Biochemist: Which surface of the target, an archaeal carbonic anhydrase, does this 69-residue minibinder cover?

The target is: MQTQTDELIEQLQEKNKQYQQEYKDIFAQHVEGQSPKIAVLTCADSRVIPELIFNSSVGDLFVVRIAGNISIDETVIASLEYAVNHLNISHLIILGHTHCGAVKAAEETQGSESLLLKEIQDSFCLDESNHVNANLTRQHTLLPKRSKSIQDAIANGSLKLISAMYHLDDGHVEFL

The starting binder is: QSERSEVTERFYRVADMLIEIAIADGDDDLLELLEEYLEEVETADAAEIEAMRQELKAIFKEIERAARQ

Co-folded model of the target and the binder:
């Protein structure tokens, strides 16, 4: 049975063939495992791509992307704990970004049943003039309160937790 | 009218965050302090509630500063 043509899927297939050729010499290097030293929790915004922002190669970063770079979801926390406990990362960066659509949605919504929007709204009291900074501050402070193993790793010095802000206007990252 | 209601809501957002922190840290002294604030807010006017909210925000900032060291 013939599959129907889907132009977007065909474009992805063609781009993937180009990727296979361009990177063909590196695939075997990474089949057996990964050893990143840095984990990044950041927004799923299509304009925020940690590997590009940090000019990084395959295997350099362990990346968790979720709208609003929030740290309340159990699976997000478990993924970060895996990086800390299993991969022994030394740095965890919570990377927010200017013009965050999730933060704007939280500003424009009154009373929300959405876990995402409520979590962000609960941060606004921390900085009424800059809600993106408020959200980043909340996620940085609460992540160790939501994970004993992350808290312990910070306390014993094996992990450094860092907040950073990516500026869409010029591409710079402000480390906080 | 709704001014007090709005300030009260903002106060509870800060208080709830501090409660989460205090529970995670096992900080019974902070929990006792927060209970006193929660009792007082029920009879406070809008200006008093805003002052209490700023005091709780200052507590959070101190916790944040310590966490970054």
């Amino acid at each position: 049975m013939q599959t129907q043509t889907d132009e977007l899927i065909e474009q992805l297939q063609e781009k993937n063939k180009q990727y296979q050729q361009e990177y063909k010499d590196i695939f075997a290097q990474h089949v057996e495992g990964q050893s990143p030293k840095i984990a990044v929790l950041t927004c799923a915004d299509s304009r925020v791509i940690p590997e590009l922002i940090f000019n990084s190669s395959v295997g350099d970063l362990f990346v968790v992307r979720i709208a609003g770079n929030i740290s309340i979801d159990e699976t997000v926390i478990a993924s970060l704990e895996y990086a800390v406990n299993h991969l022994n990362i030394s740095h965890l960066i919570i990377l927010g970004h200017t013009h965050c659509g999730a933060v704007k949605a939280a500003e424009e919504t009154q009373g929300s049943e959405s876990l995402l929007l409520k979590e962000i709204q609960d941060s606004f009291c921390l900085d009424e003039s800059n809600h993106v900074n408020a959200n980043l501050t909340r996620q940085h402070t609460l992540l160790p309160k939501r994970s004993k193993s992350i808290q312990d790793a910070i306390a014993n010095g094996s992990l450094k937790l860092i907040s950073a802000m990516y500026h869409l206007d010029d591409g710079h990252v402000e480390f906080l | 009218q709704s001014e007090r209601s709005e300030v009260t809501e903002r106060f509870y957002r800060v208080a709830d965050m501090l409660i989460e922190i205090a529970i995670a840290d096992g900080d019974d002294d902070l929990l006792e302090l927060l209970e006193e604030y929660l009792e007082e807010v029920e009879t406070a006017d809008a200006a008093e509630i805003e002052a209490m909210r700023q005091e709780l925000k200052a507590i959070f900032k101190e916790i944040e500063r310590a966490a970054r060291q």

Structural biologist: A mostly helical patch. Binder helix 1 runs from the target's Gln121 and Cys125 across Leu142 to Lys145 and Arg146, while helix 3 covers Leu126, Thr137, His140 and Thr141. Every residue we discuss above position 100 is the target's, and the rest are the binder's. The structures and all effects on binding are computed predictions, not measurements.

Biochemist: The first trial changes Ala24 to Trp and Arg53 to Lys. Ala24 rests against Lys145, and Arg53 grazes Cys125 and Glu128. Would that hurt binding?

Structural biologist: Yes, it's predicted to hurt badly. No reliable pose emerges. Tryptophan may be too bulky beside Lys145, though either edit could be responsible.

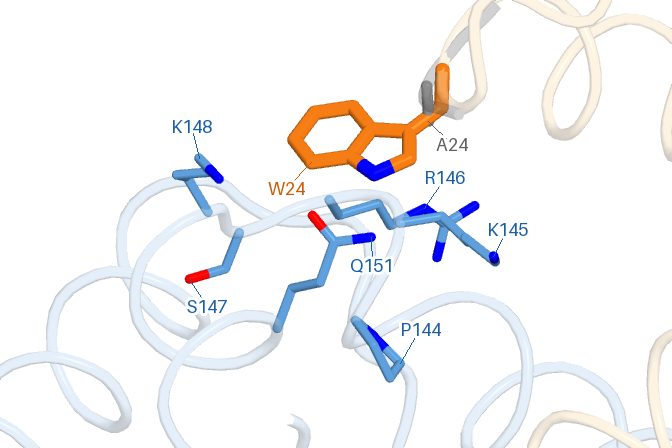
Ala24 to Trp near the target's Lys145, with the old side chain gray, the new one orange and target residues blue. Only one of the repeated predictions is pictured each time, with dashes for its possible hydrogen bonds; the text goes by what most predictions agree on, which may be fewer bonds.

Biochemist: Ile63 brushes Thr141, and Arg68 lies against His140. How do Ile63 to Leu and Arg68 to Val alter the interaction?

Structural biologist: The predicted interaction is diminished. Neither new residue holds a target contact, and valine is probably too short to reach His140. New contacts from Arg13 to Asp122 and Arg53 to Glu128 don't compensate.

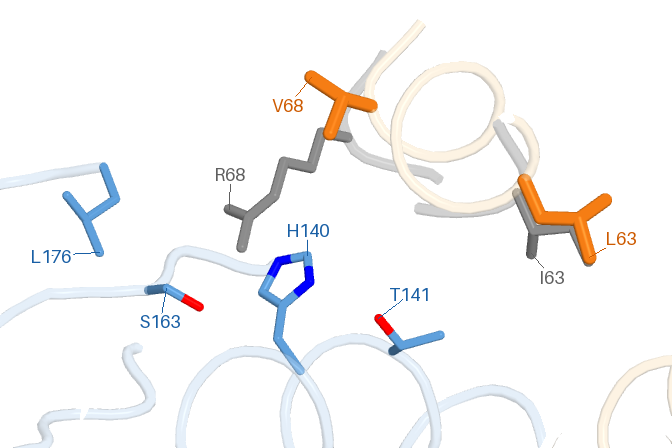
Arg68 to Val and Ile63 to Leu, with the target's His140 and Thr141.

Biochemist: Glu20 forms a salt bridge with Arg146. Lys57 leans on Leu126 and hydrogen-bonds to the Cys125 backbone. Tell me plainly whether Glu20 to Gln with Lys57 to Tyr helps or harms.

Structural biologist: Harms, by prediction. Tyr57 stays against Leu126 and bonds to its backbone, but Gln20 only skims Arg138, Leu142 and Arg146, and Ile21 loses Leu142. Removing the charge opposite Arg146 is a plausible cause.

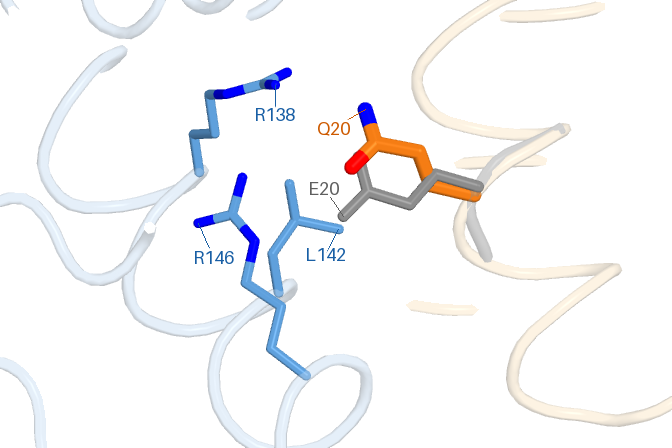
Glu20 to Gln, with the target's Arg138, Leu142 and Arg146.

Biochemist: Phe60 covers Leu126, Thr137 and Thr141, sharing Leu126 with Lys57. How do Lys57 to Glu and Phe60 to Leu affect the favourability of binding?

Structural biologist: It is computed to be about the same, so the starting design stays. Glu57 just grazes Cys125 and Leu126, and Leu60 keeps only Leu126. Met17 gains Thr141 and Arg68 hydrogen-bonds to Thr137, perhaps offsetting those losses.

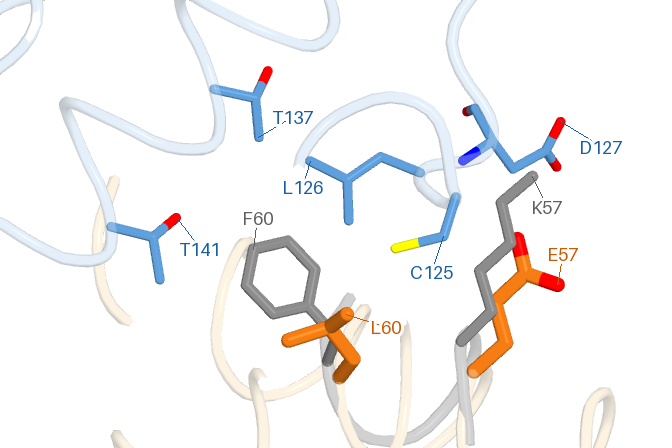
Phe60 to Leu and Lys57 to Glu, with the target's Leu126, Thr137 and Thr141.

Biochemist: Arg13 hydrogen-bonds to the Gln121 backbone, and Glu20 pairs with Arg146. Do Arg13 to Leu and Glu20 to Asp make a stronger binder or a weaker one?

Structural biologist: A far weaker one is predicted, with no dependable placement. Leucine's side chain cannot hydrogen-bond, and aspartate keeps the charge but may lack the reach.

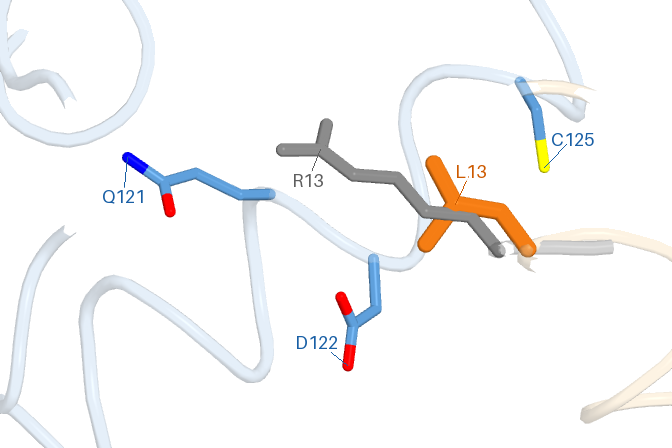
Arg13 to Leu, with the target's Gln121, Asp122 and Cys125.

Biochemist: Glu64 sits against Thr137, and Arg68 against His140. Would Glu64 to Asp with Arg68 to Glu hurt?

Structural biologist: Yes, it's expected to hurt. The pose is too uncertain to read, but both side chains get shorter, which might loosen the end of helix 3.

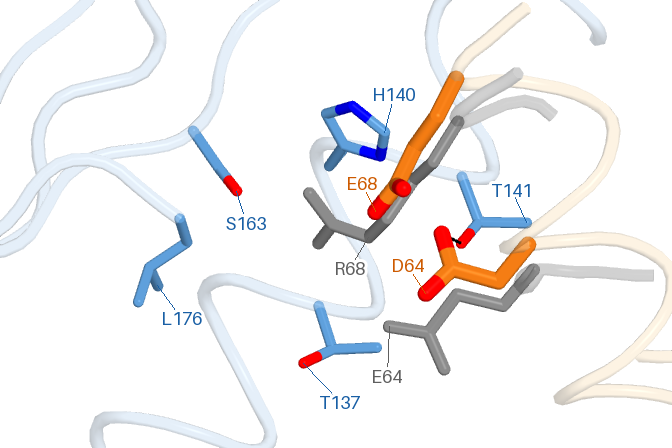
Glu64 to Asp and Arg68 to Glu, with the target's Thr137 and His140.

Biochemist: Asp25 lies against Lys145 in a salt bridge, and Lys57 holds Cys125 and Leu126. What do Asp25 to Leu and Lys57 to Gln do to the interaction?

Structural biologist: The modelled interaction is greatly diminished, and no trustworthy pose remains. Since position 57 accepts glutamate in another pairing, I suspect the lost charge opposite Lys145.

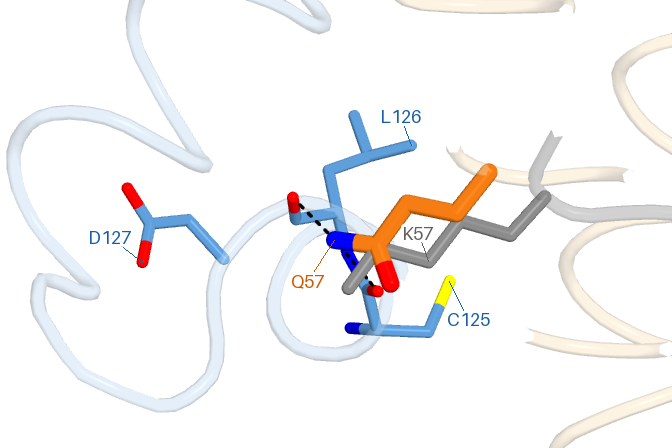
Lys57 to Gln, with the target's Cys125, Leu126 and Asp127.

Biochemist: Back to the partners of Gln121 and Arg146: does Arg13 to Asn with Glu20 to Gln help or harm?

Structural biologist: It harms predicted binding. Asn13 merely brushes Asp122 and Cys125, and Gln20 loses the salt bridge, a likely cost. Ile21 slips off Leu142 and Asp25 stops nestling against Lys145, although Asp25 gains a hydrogen bond to Gln151 and Arg53 pairs with Glu128.

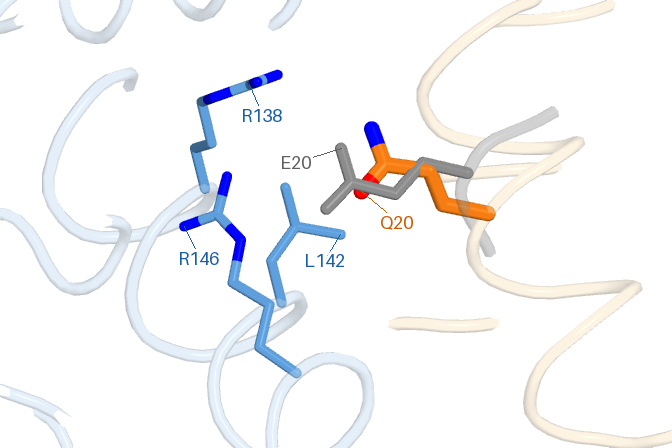
Glu20 to Gln, beside the target's Arg138, Leu142 and Arg146.

Biochemist: How favourable is binding with Ile63 to Leu, at the edge of Thr141, and Arg68 to Tyr, against His140?

Structural biologist: Computed favourability goes down. Tyr68 keeps the His140 contact and adds a hydrogen bond, while Leu63 touches nothing steadily. The contacts don't readily explain this. Leu63 features in both setbacks involving these two positions, but never alone.

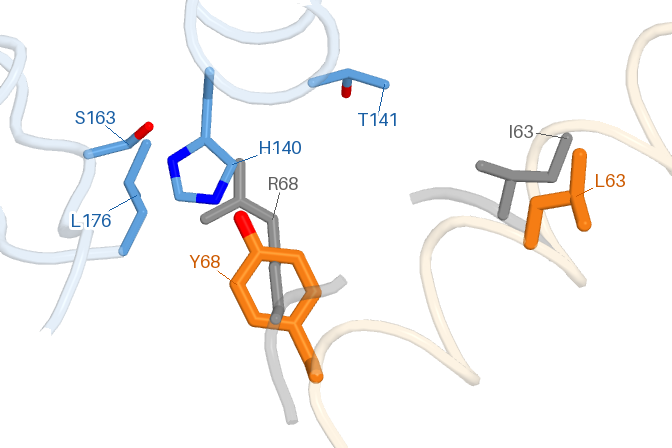
Arg68 to Tyr and Ile63 to Leu, with the target's His140 and Thr141.

Biochemist: Arg10 grazes Glu128, and Glu20 bridges to Arg146. With Arg10 to Leu and Glu20 to Gln, is the binder stronger or weaker than the best design so far?

Structural biologist: Weaker, in the prediction. Leu10 lightly touches Cys125, and Gln20 again only skims its neighbours. Three different pairings with Gln20 fare worse, which suggests the salt bridge matters.

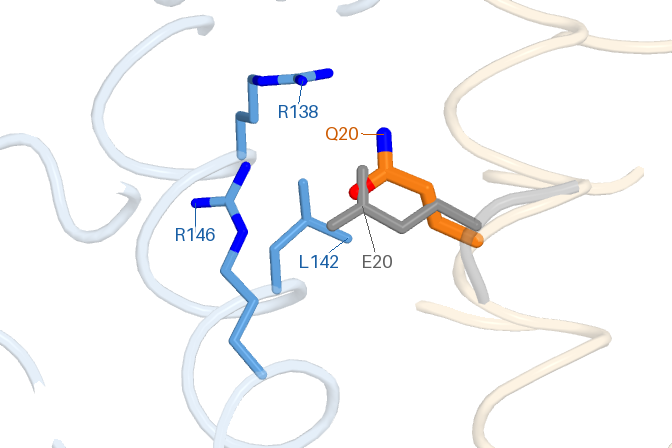
Glu20 to Gln, near the target's Arg138, Leu142 and Arg146.

Biochemist: Would Arg10 to Lys and Ala67 to Val hurt? Arg10 has that faint Glu128 contact, and Ala67 has no steady partner.

Structural biologist: No, they're predicted to help, actually, and both carry forward. Lys10 still grazes Glu128, while Val67 settles against Thr141. The larger nonpolar side chain plausibly fills spare room there, though its effect isn't isolated.

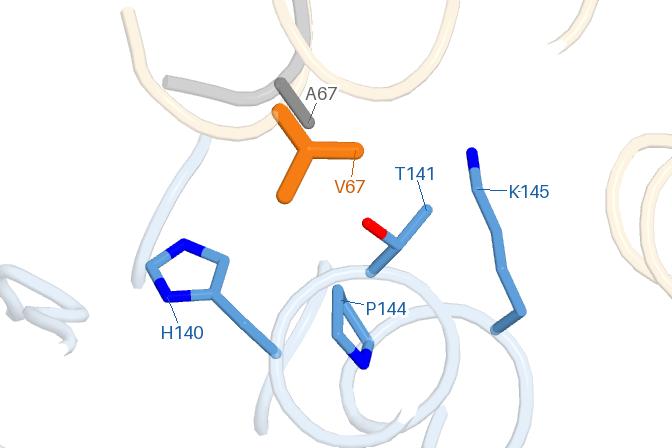
Ala67 to Val, with the target's His140, Thr141 and Pro144.

Biochemist: On that design, how do Asp29 to Glu and Glu64 to Asp alter the interaction? Asp29, in helix 2, has no regular target contact, and Glu64 meets Thr137.

Structural biologist: The predicted interaction is diminished. Glu29 stays unengaged, Asp64 trades Thr137 for a hydrogen bond to Thr141, and Arg13 loses a salt bridge to Asp122 present in the best design so far. Both Asp64 variants fare worse, so glutamate's length may matter.

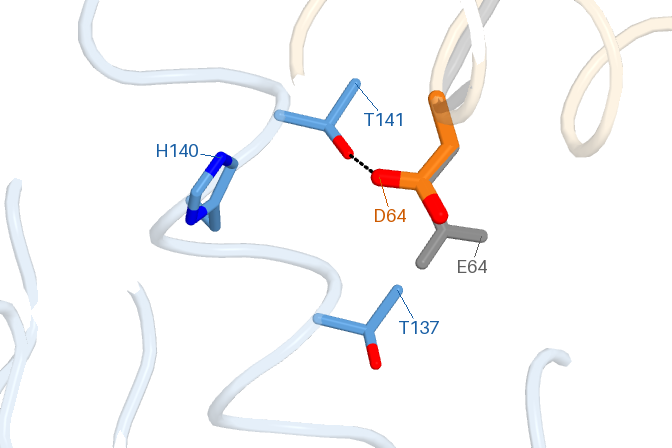
Glu64 to Asp, with the target's Thr137, His140 and Thr141.

Biochemist: Ala24 still rests on Lys145, while Lys57 now only brushes Cys125 and Leu126. Plainly, does Ala24 to Asp with Lys57 to Trp help or harm?

Structural biologist: It's predicted to harm severely, leaving no credible pose. An acid beside Lys145 sounds attractive, but position 24 may have room only for something small. The bulky Trp57 could also contribute.

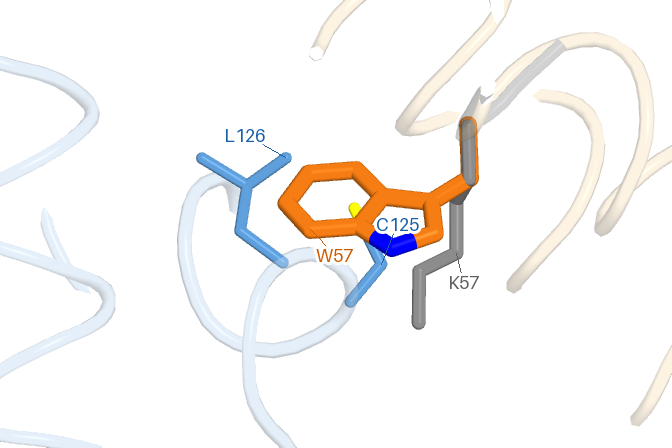
Lys57 to Trp, laid onto the earlier design's pose, with the target's Cys125 and Leu126.

Biochemist: Leu38, in helix 2, has no lasting target contact, and Arg53 skims Cys125. How is favourability affected by Leu38 to Ala and Arg53 to Phe?

Structural biologist: It goes up in the prediction, and both edits are kept. Phe53 and Lys10 press against Cys125, Lys57 against Leu126 and Met17 against Arg138, while Val14 leaves Cys125 and Met17 leaves Leu142. An aromatic ring probably suits the nonpolar cysteine, though Ala38 may contribute indirectly.

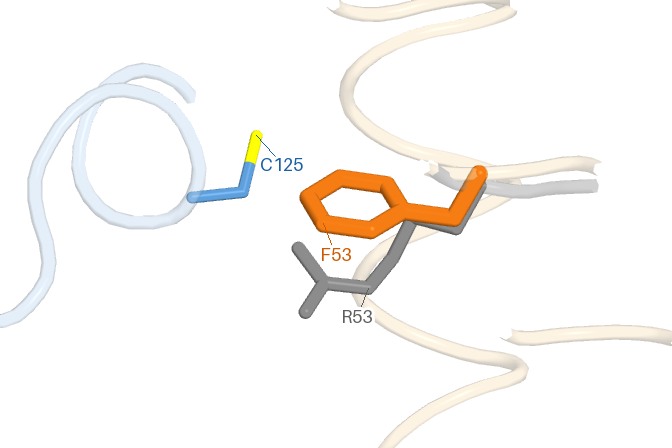
Arg53 to Phe, with the target's Cys125.

Biochemist: Ser5 and Thr8, early in helix 1, have no steady target partners. Is the binder stronger or weaker with Ser5 to Glu and Thr8 to Val?

Structural biologist: Neither; it's expected to bind about equally, so the edits aren't kept. Both positions remain off the interface, which probably explains it.

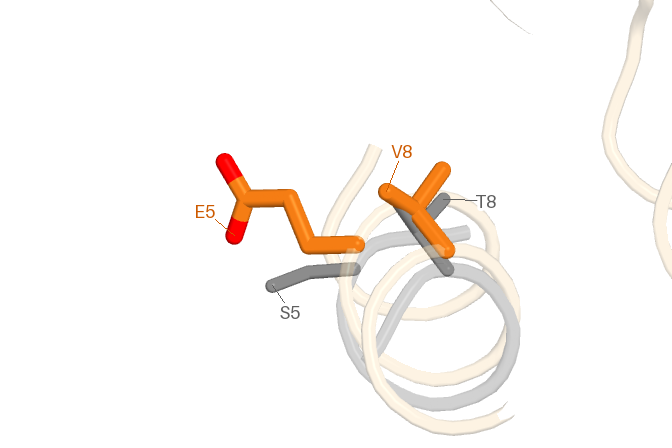
Ser5 to Glu and Thr8 to Val, with no target residue close enough to draw.

Biochemist: Which design is best overall?

Structural biologist: The one carrying Arg10 to Lys, Leu38 to Ala, Arg53 to Phe and Ala67 to Val. Its interface is confidently modelled, and its predicted binding is far better than the starting design's.

Its sequence is: QSERSEVTEKFYRVADMLIEIAIADGDDDLLELLEEYAEEVETADAAEIEAMFQELKAIFKEIERAVRQ

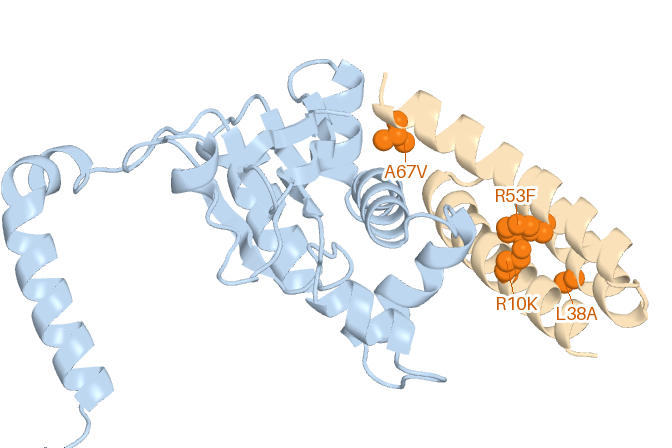
The final complex, with the target pale blue, the binder pale orange and side chains that differ from the start as orange spheres.

Biochemist: So what does this target want from a binder?

Structural biologist: The edits come in pairs, so single-position preferences are inferences. On helix 1, the predictions favor complementary charges: Glu20 opposite Arg146, Asp25 opposite Lys145 and Arg13 opposite Asp122. Among these sit nonpolar Met17 and Ile21, and a small Ala24.

On helix 3, they favor hydrophobic packing: Phe53 on Cys125, Phe60 on Leu126 and Thr141, and Val67, which ends up against Pro144. The long side chains of Glu64 and Arg68 reach Thr137 and His140. Positions 57 and 60 show some latitude, accepting glutamate and leucine together.

They argue against neutralizing the acids at 20 and 25, shortening those at 20 and 64, enlarging Ala24, or replacing Arg13 or Arg68.